# A nanobody against a soluble P-type ATPase

The nanobody covers an exposed, largely hydrophobic strand of a soluble P-type ATPase from Negativicutes, along with the loop that follows it and the helices on either side. The target sequence may represent just one domain of the protein.

Target: MISVQLPNGRQYEFRHVVFDYDGTLAEEGRMSDEARQLLAELAAKTHVAVITADTFGLAHQELAAVPEVELIILAAGQDGTEKARCIQEWGAEHTVVVGNGVNDQPMFFIAGLKICVLGPEGASTGVLAAANIVVRSPADAIRLLLNSKRLIAILRT

Starting nanobody: QVQLVESGGGLVQTGGSLRLSCAASGRTFSITTIGWFRQAPGKEREFVSSIYLGDGRTFYANSVKGRFTISRDNAKNTVYLQMNSLKAEDTAVYYCAAIVSGIIYTPSPRYYDYWGQGTQVTVSS

A model of the two together, with the target as the first chain:
């Protein structure tokens, strides 16, 4: 669980972190070793899932060394609505979402914390506009969630 | 509705082989994915292998990759799990399960909509 206590007394408790894969964790379907290691560290602290249409077909292979992460691969045409349904079942207000694409927008509308990755494959303007936080890489998103002081600094008023 | 019936379990020596079958009936056209799970006494149900019926993609848990092969026979509405090089830790009740939503792959049992009754596999060392 990720707990954040703001100076104004507001408290967040996140039980779930959900990543999109293509364009968020991966570039052309491939992840860095750094991102995999950071995902493993995060999964030791809280539930971590990757929900993806798996555009390049590489997600299962690239996440094989990180079995602590729950991978869900969706059939074509079931993207955004199914992602939102998953986090609604888990408790959307206790979920952090990390994404870049149009199919992440339904999750972004309901999640407790929304992180846009504006990386080499770009981000949709809808996700960017809905985000609480924008980062330039998946490693930065994960480090933010591993370090509560950084997260407090961004969220405090 | 979908019904699943497993068969082919039994007792086998370490290094041996077994082939499990999962026969599907009912509204089989609605099935997206068929998977195999196993549960040893006192342990949680764990993912073994699955096959996406749309294009035939297969997925394997790390502990069984290279030893187990999942396949299908669409004419019989049957999925098979060929288990080779069996080890004592493969001893479990094996369950066939089906997804009728649009999920291609998940290791989590909670997304599987229909379950068989299970078949016992015992590997003697």
């Amino acid at each position: 669980m990720i707990s954040v206590q703001l100076p104004n007394g507001r408290q967040y408790e996140f039980r779930h972190v959900v990543f999109d894969y293509d364009g968020t964790l991966a570039e052309e379907g491939r992840m860095s070793d750094e991102a995999r290691q950071l995902l493993a560290e995060l999964a030791a602290k809280t539930h971590v899932a990757v929900i993806t249409a798996d555009t390049f077909g590489l997600a299962h292979q690239e996440l094989a060394a990180v079995p602590e992460v729950e991978l869900i691969i969706l059939a074509a045409g079931q993207d955004g609505t199914e992602k939102a349904r998953c986090i609604q079942e888990w408790g959307a207000e206790h979920t952090v979402v990390v994404g870049n694409g149009v199919n992440d927008q339904p999750m972004f509308f309901i999640a407790g914390l929304k992180i846009c990755v504006l990386g080499p494959e770009g981000a949709s303007t809808g996700v960017l506009a809905a985000a609480n936080i924008v980062v330039r890489s998946p490693a930065d998103a994960i480090r933010l969630l591993l370090n509560s002081k950084r997260l407090i600094a961004i969220l405090r008023t | 509705q979908v019904q699943l019936v497993e068969s082919g379990g039994g007792l086998v020596q370490t290094g041996g082989s077994l082939r499990l079958s999962c026969a599907a009936s009912g509204r089989t056209f609605s099935i997206t994915t068929i998977g195999w799970f196993r549960q040893a006494p006192g342990k949680e149900r764990e993912f073994v292998s699955s096959i996406y019926l749309g294009d035939g993609r297969t997925f394997y848990a790390n502990s069984v990759k290279g030893r187990f092969t999942i396949s299908r026979d669409n004419a019989k509405n049957t999925v098979y799990l060929q288990m080779n090089s069996l080890k004592a830790e493969d001893t479990a009740v094996y369950y066939c399960a089906a997804i009728v939503s649009g999920i291609i792959y998940t290791p989590s049992p909670r997304y599987y909509d229909y379950w068989g009754q299970g078949t016992q596999v015992t590997v003697s060392s």

Residues are numbered sequentially along each chain, without an antibody numbering scheme. The structures and effects described here come from computational prediction, and real binding may differ.

At the start, the binder's CDR3 runs along the target strand E70 to L74, pairing with the backbone of I73 and the adjoining A75. Its CDR2 reaches the target's H60. Each variant is compared with the incumbent, the best design so far.

## Around the target's I73 and A75

What happens when T32->Y in CDR1 accompanies I104->A in CDR3? T32 has no steady contact, while I104 packs against the target's I73, L74 and A75. Predicted affinity increases, and this variant becomes the incumbent. A104 keeps the backbone bond and packing with I73, and the binder's Y32 and Y52 now rest on A75. Y52 also bonds to the target's A76 backbone, and binder R110 to target H47. Alanine may make room for the rings, though neither substitution is tested alone.

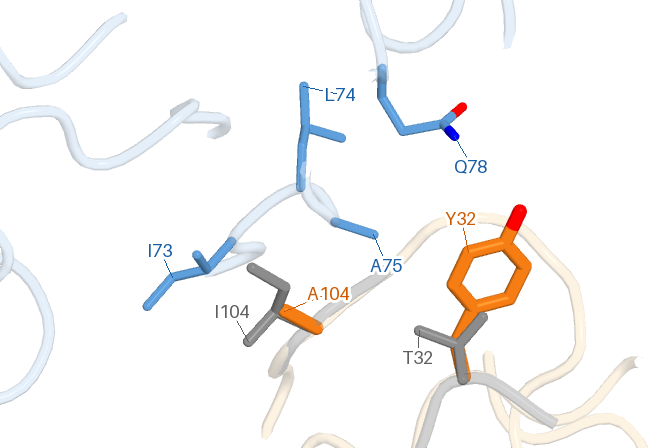
I104->A and T32->Y near target I73, L74, A75 and Q78, with old side chains gray, new ones orange and target residues blue. Throughout, dashed lines are the polar contacts of just the one model drawn; the text goes by what most predictions agree on, which may be fewer bonds.

Can F59->L in CDR2 be combined with I103->V in CDR3? F59 lies against the target's H60 and I73, and I103 against I72. Predicted affinity decreases sharply, and no reliable bound arrangement emerges. Both substitutions remove hydrophobic surface, a plausible cost that cannot be divided between them.

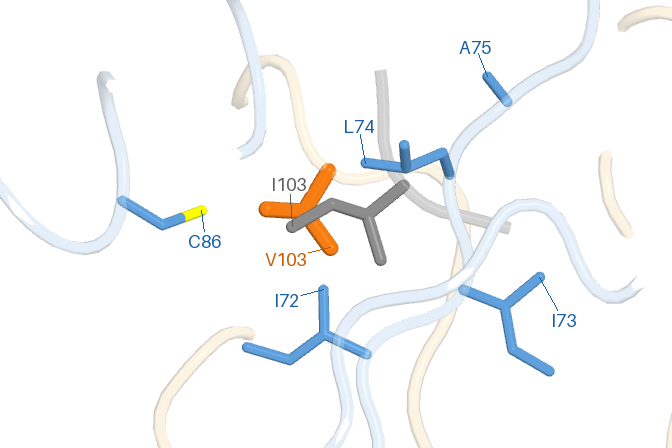
I103->V beside target I72, I73, L74, A75 and C86.

How does F59->W alone fare against the same target pair, H60 and I73? Predicted affinity holds level, so F59 stays. Tryptophan covers both residues, suggesting that a larger ring fits but adds little.

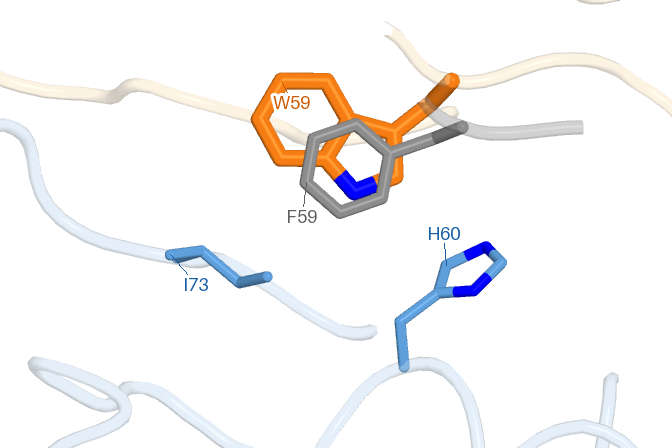
F59->W beside target H60 and I73.

## CDR3 along the strand and its flanks

What does T106->I do, given that this threonine bonds to the target's L71 backbone and packs against I72? Predicted affinity decreases. Isoleucine still meets I72 but has no hydroxyl for the hydrogen bond, and binder Y111 loses its own hold on I72. The polar group probably helps position the loop.

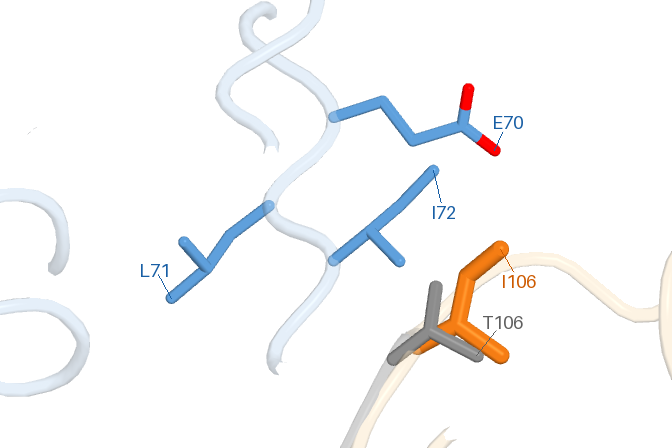
T106->I beside target E70, L71 and I72.

What about S101->Q with S108->I? S101 only grazes the target's R85, whereas S108 touches and hydrogen-bonds to E70. There is no appreciable change in predicted affinity, and neither is kept. Q101 bonds to R85, but I108 can only pack against E70, and binder R110 loses its bond to target H47. Gains and losses may cancel.

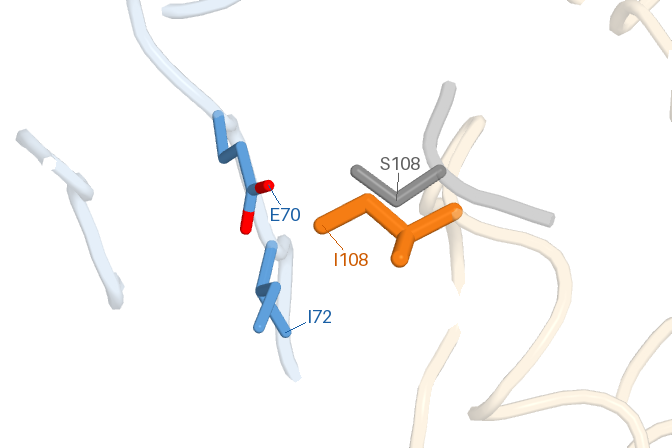
S108->I beside target E70 and I72.

Suppose two tyrosines become valines, through Y52->V in CDR2 and Y111->V in CDR3? Y52 contacts the target's A75 and A76, while Y111 packs against I72 and bonds to W90. The result is a large decrease in predicted affinity. V52 makes no lasting contact, and V111 merely brushes the target's E70 and I72. Valine seems too short at one or both sites.

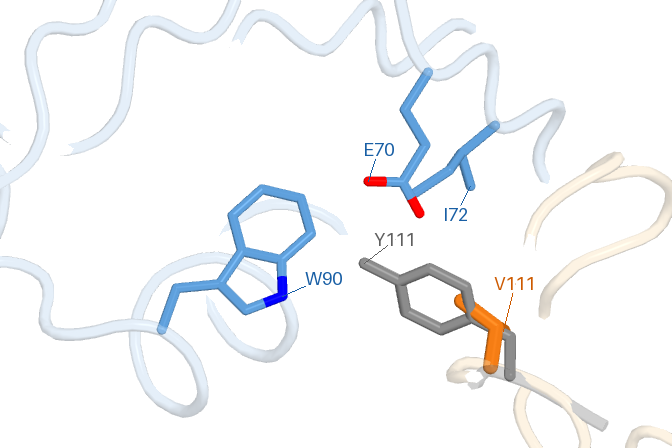
Y111->V beside target E70, I72 and W90.

Where does Y105->K lead? This tyrosine sits among the target's H60, L71 and I73, and its backbone pairs with I73. Predicted affinity decreases steeply, with no dependable placement of the binder. A flexible, charged chain is probably a poor replacement for a broad ring on this largely nonpolar patch.

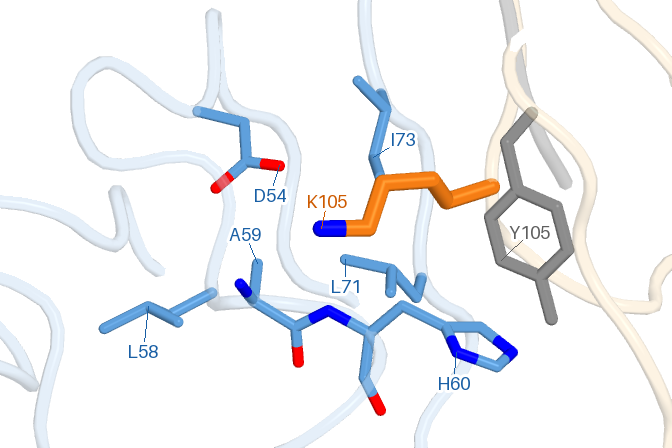
Y105->K, with the variant laid onto the earlier design's pose, near target D54, H60, L71 and I73.

What follows from A104->W together with R110->L? A104 lies against the target's I73, while R110 forms a salt bridge with E70, bonds to H47 and packs against W90. Predicted affinity decreases greatly. The binder settles in a different pose, where W104 runs along target P67 to L71 and L110 has no stable partner. Crowding at 104, the missing charge at 110, or both could displace it.

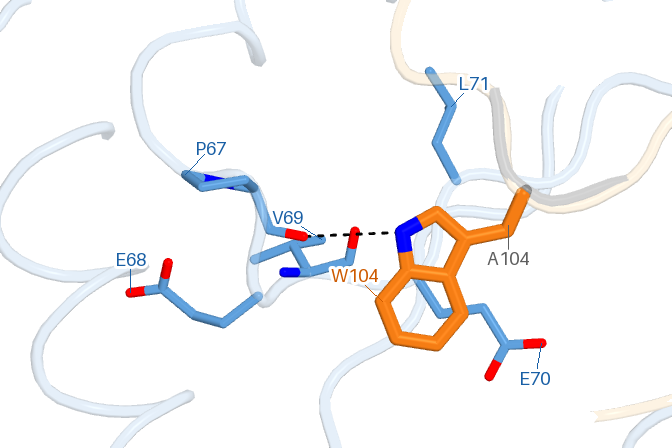
A104->W, with the old binder laid onto the new pose, near target P67, E68, V69, E70 and L71.

Does P107->S matter, when this proline scarcely reaches the target's L71? Predicted affinity increases, and S107 joins Y32 and A104 in the new incumbent. The contacts do not explain why: serine is just as peripheral, and the bonds from binder S108 to target E70 and binder R110 to target H47 disappear. Removing proline's backbone constraint may let the loop settle more comfortably.

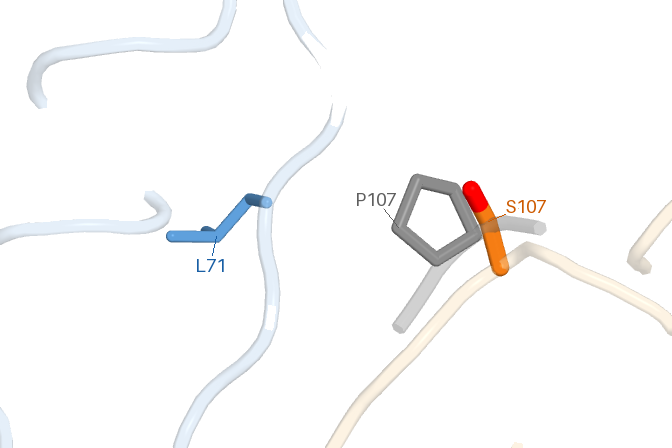
P107->S beside target L71.

## The contacts with the target's H60 and A75

How do Y32->L and F59->S fare together? Y32 rests on the target's A75, and F59 on H60 and I73. A large decrease in predicted affinity follows. L32 only skims A75, S59 hardly reaches H60, and the salt bridge from binder R57 to target D54 is lost. Reduced packing is a likely cause, though the two substitutions are not separated.

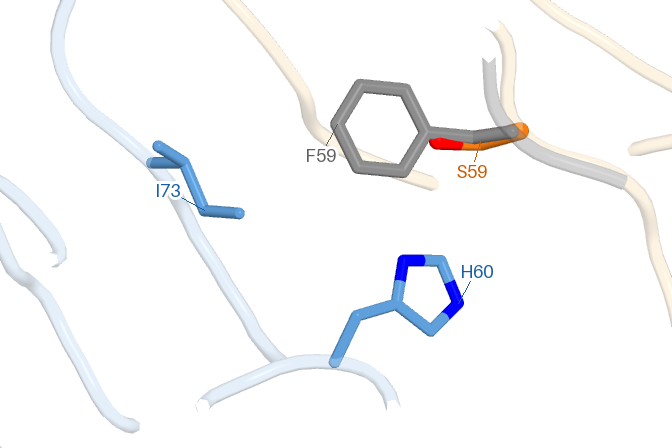
F59->S beside target H60 and I73.

What comes of Y52->M with S101->D? Y52 packs against the target's A75 and bonds to the A76 backbone, while S101 lightly touches E82 and R85. Predicted affinity decreases. Methionine preserves the packing but loses the hydrogen bond, and D101 brings a negative charge near the target's Q78 and acidic E82. Either could be responsible.

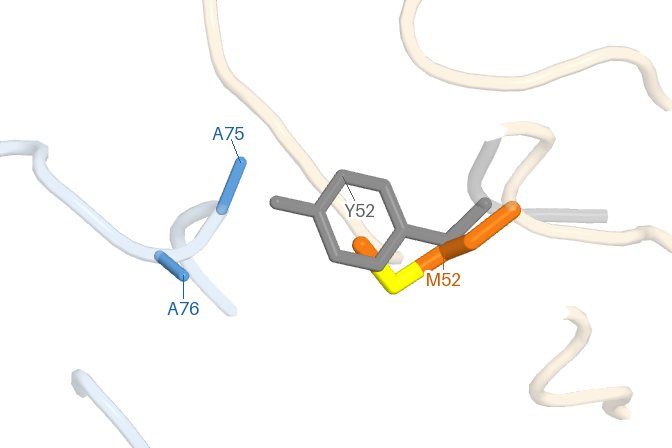
Y52->M beside target A75 and A76.

What if A104->I restores the starting residue, alongside Y111->M? A104 contacts the target's I73, and Y111 contacts I72 and W90. Again, predicted affinity decreases. I104 regains target L74 and A75, but binder Y52 loses A75 and A76, the R57 salt bridge breaks, and M111 makes only glancing contacts. Isoleucine may crowd out Y52, although the missing ring at 111 could also account for the outcome.

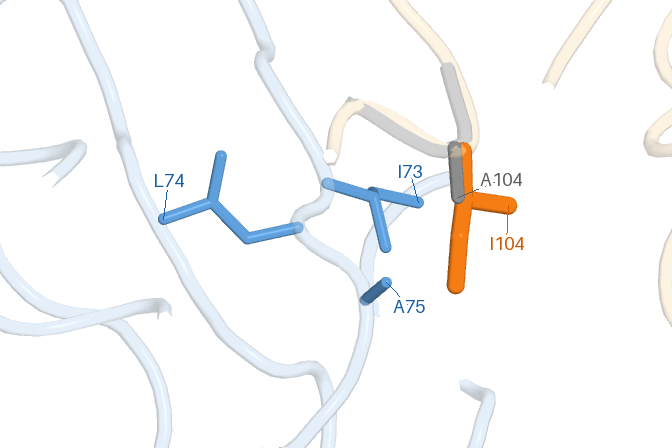
A104->I beside target I73, L74 and A75.

Can the binder take F59->L with Y105->F? Both original rings touch the target's H60 and I73, and Y105 also reaches L71. Predicted affinity decreases markedly. F105 retains the tyrosine's contacts, but L59 and binder A104 no longer pack against I73. Every variant lacking a ring at 59 has fared poorly, which casts suspicion on leucine without clearing the loss of the hydroxyl at 105.

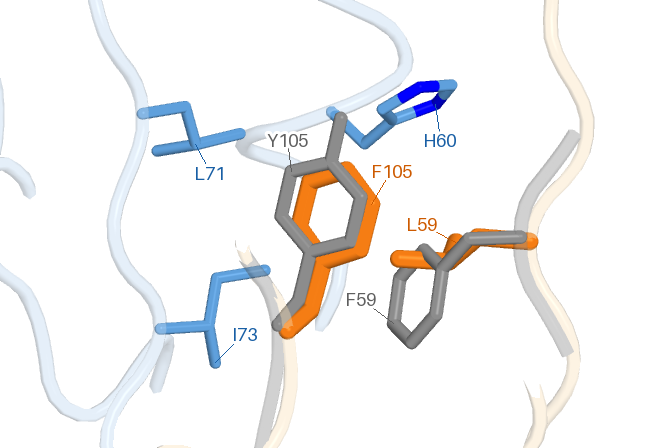
Y105->F and F59->L beside target H60, L71 and I73.

## CDR3 between the strand and the helices

What does S108->V do, now that this serine makes only faint contact with the target's E70? Predicted affinity is essentially unchanged, and the incumbent stands. V108 packs against E70, and binder Y111 gains packing and a hydrogen bond there. As with isoleucine earlier, position 108 appears tolerant.

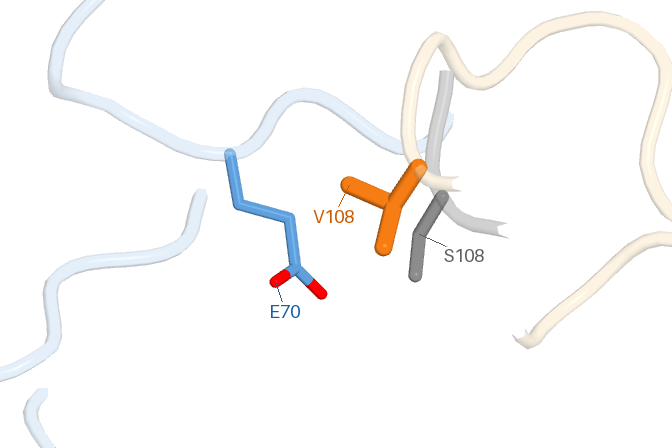
S108->V beside target E70.

How about Y111->F, at a tyrosine that packs against the target's I72 and bonds to W90? Predicted affinity stays about the same, so Y111 remains. Phenylalanine gives up the bond but lies against target I72, C86, E89 and W90. The ring seems to matter more than its hydroxyl.

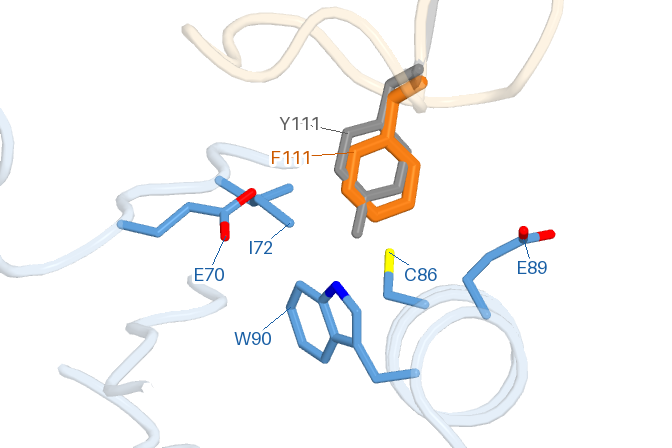
Y111->F beside target E70, I72, C86, E89 and W90.

And Y105->S, at the ring nestled among the target's H60, L71 and I73? The decrease in predicted affinity is large, and the binder finds no trustworthy pose. Serine and lysine can both offer the same backbone bonding as tyrosine, so the common loss is probably aromatic packing.

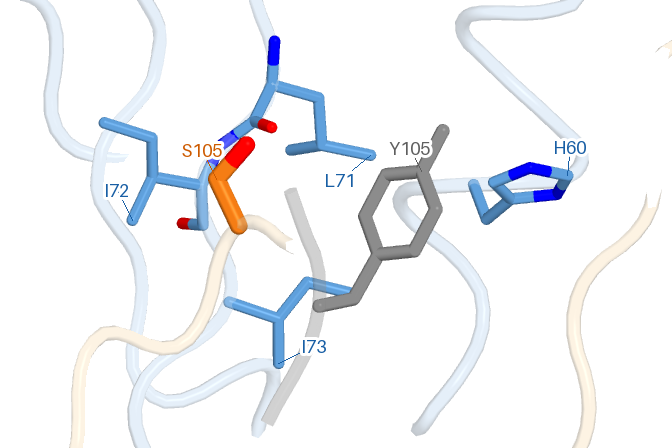
Y105->S, with the variant laid onto the earlier design's pose, near target H60, L71, I72 and I73.

What happens when G102->F accompanies Y111->F? G102 bonds backbone to backbone with the target's A75, while Y111 contacts I72 and W90. Predicted affinity barely moves, and the pair is not adopted. F102 keeps the backbone bond and adds packing against target Q78 and E82, while F111 rests on I72 and W90. Those added polar neighbours may offer a ring little benefit.

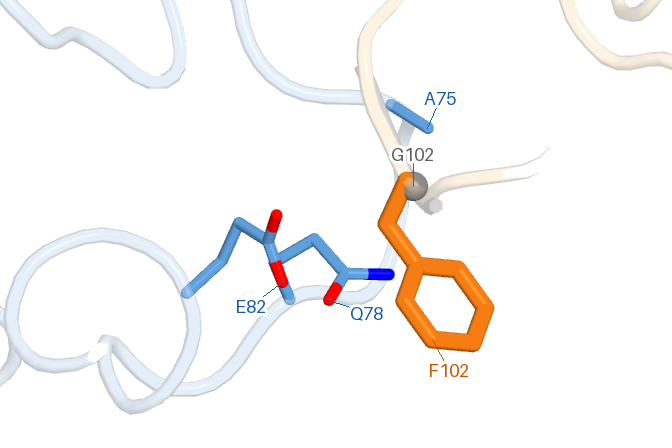
G102->F beside target A75, Q78 and E82.

What of Y32->I with G102->Y? Both old residues meet the target's A75, Y32 through packing and G102 through its backbone. Predicted affinity is again comparable to the incumbent's, and neither is retained. I32 hardly touches A75, while Y102 keeps the backbone bond and spreads across target L74, Q78, E82, R85 and C86. Either the effects offset each other or both are small.

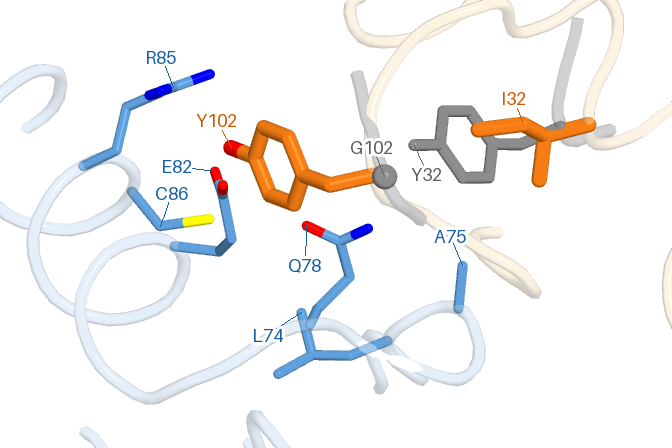
G102->Y and Y32->I beside target L74, A75, Q78, E82, R85 and C86.

## The interface as a whole

The best design carries T32->Y, I104->A and P107->S. Its interface is modelled with confidence, and its predicted affinity is far above that of the starting nanobody.

Final nanobody: QVQLVESGGGLVQTGGSLRLSCAASGRTFSIYTIGWFRQAPGKEREFVSSIYLGDGRTFYANSVKGRFTISRDNAKNTVYLQMNSLKAEDTAVYYCAAIVSGIAYTSSPRYYDYWGQGTQVTVSS

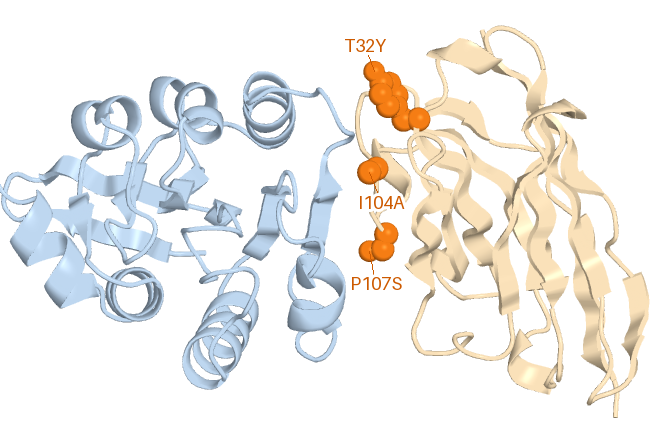
The final complex, with the target pale blue, the binder pale orange and side chains that differ from the start as orange spheres.

The predictions favor a CDR3 that pairs its backbone with the target's I73 and A75 through binder positions 102, 104 and 105, with aromatic side chains on both flanks. On one side, Y105 and a phenylalanine or tryptophan at 59 cover the target's H60 and I73. On the other, tyrosine or phenylalanine at 111 meets the target's I72 and W90. Binder T106 supplies a useful hydroxyl, and serine is preferred to proline at 107.

Evidence from paired substitutions more tentatively supports a small residue at 104, leaving room for binder Y52 and Y32 at the target's A75. It also supports keeping binder I103 against target I72 and binder R110 opposite target E70. The changes to avoid are losing the rings at 59, 105 or 111, replacing T106 with a nonpolar residue, and probably adding bulk at 104. Larger side chains at 102 and 108 are tolerated, but their extra contacts bring no evident gain in predicted affinity.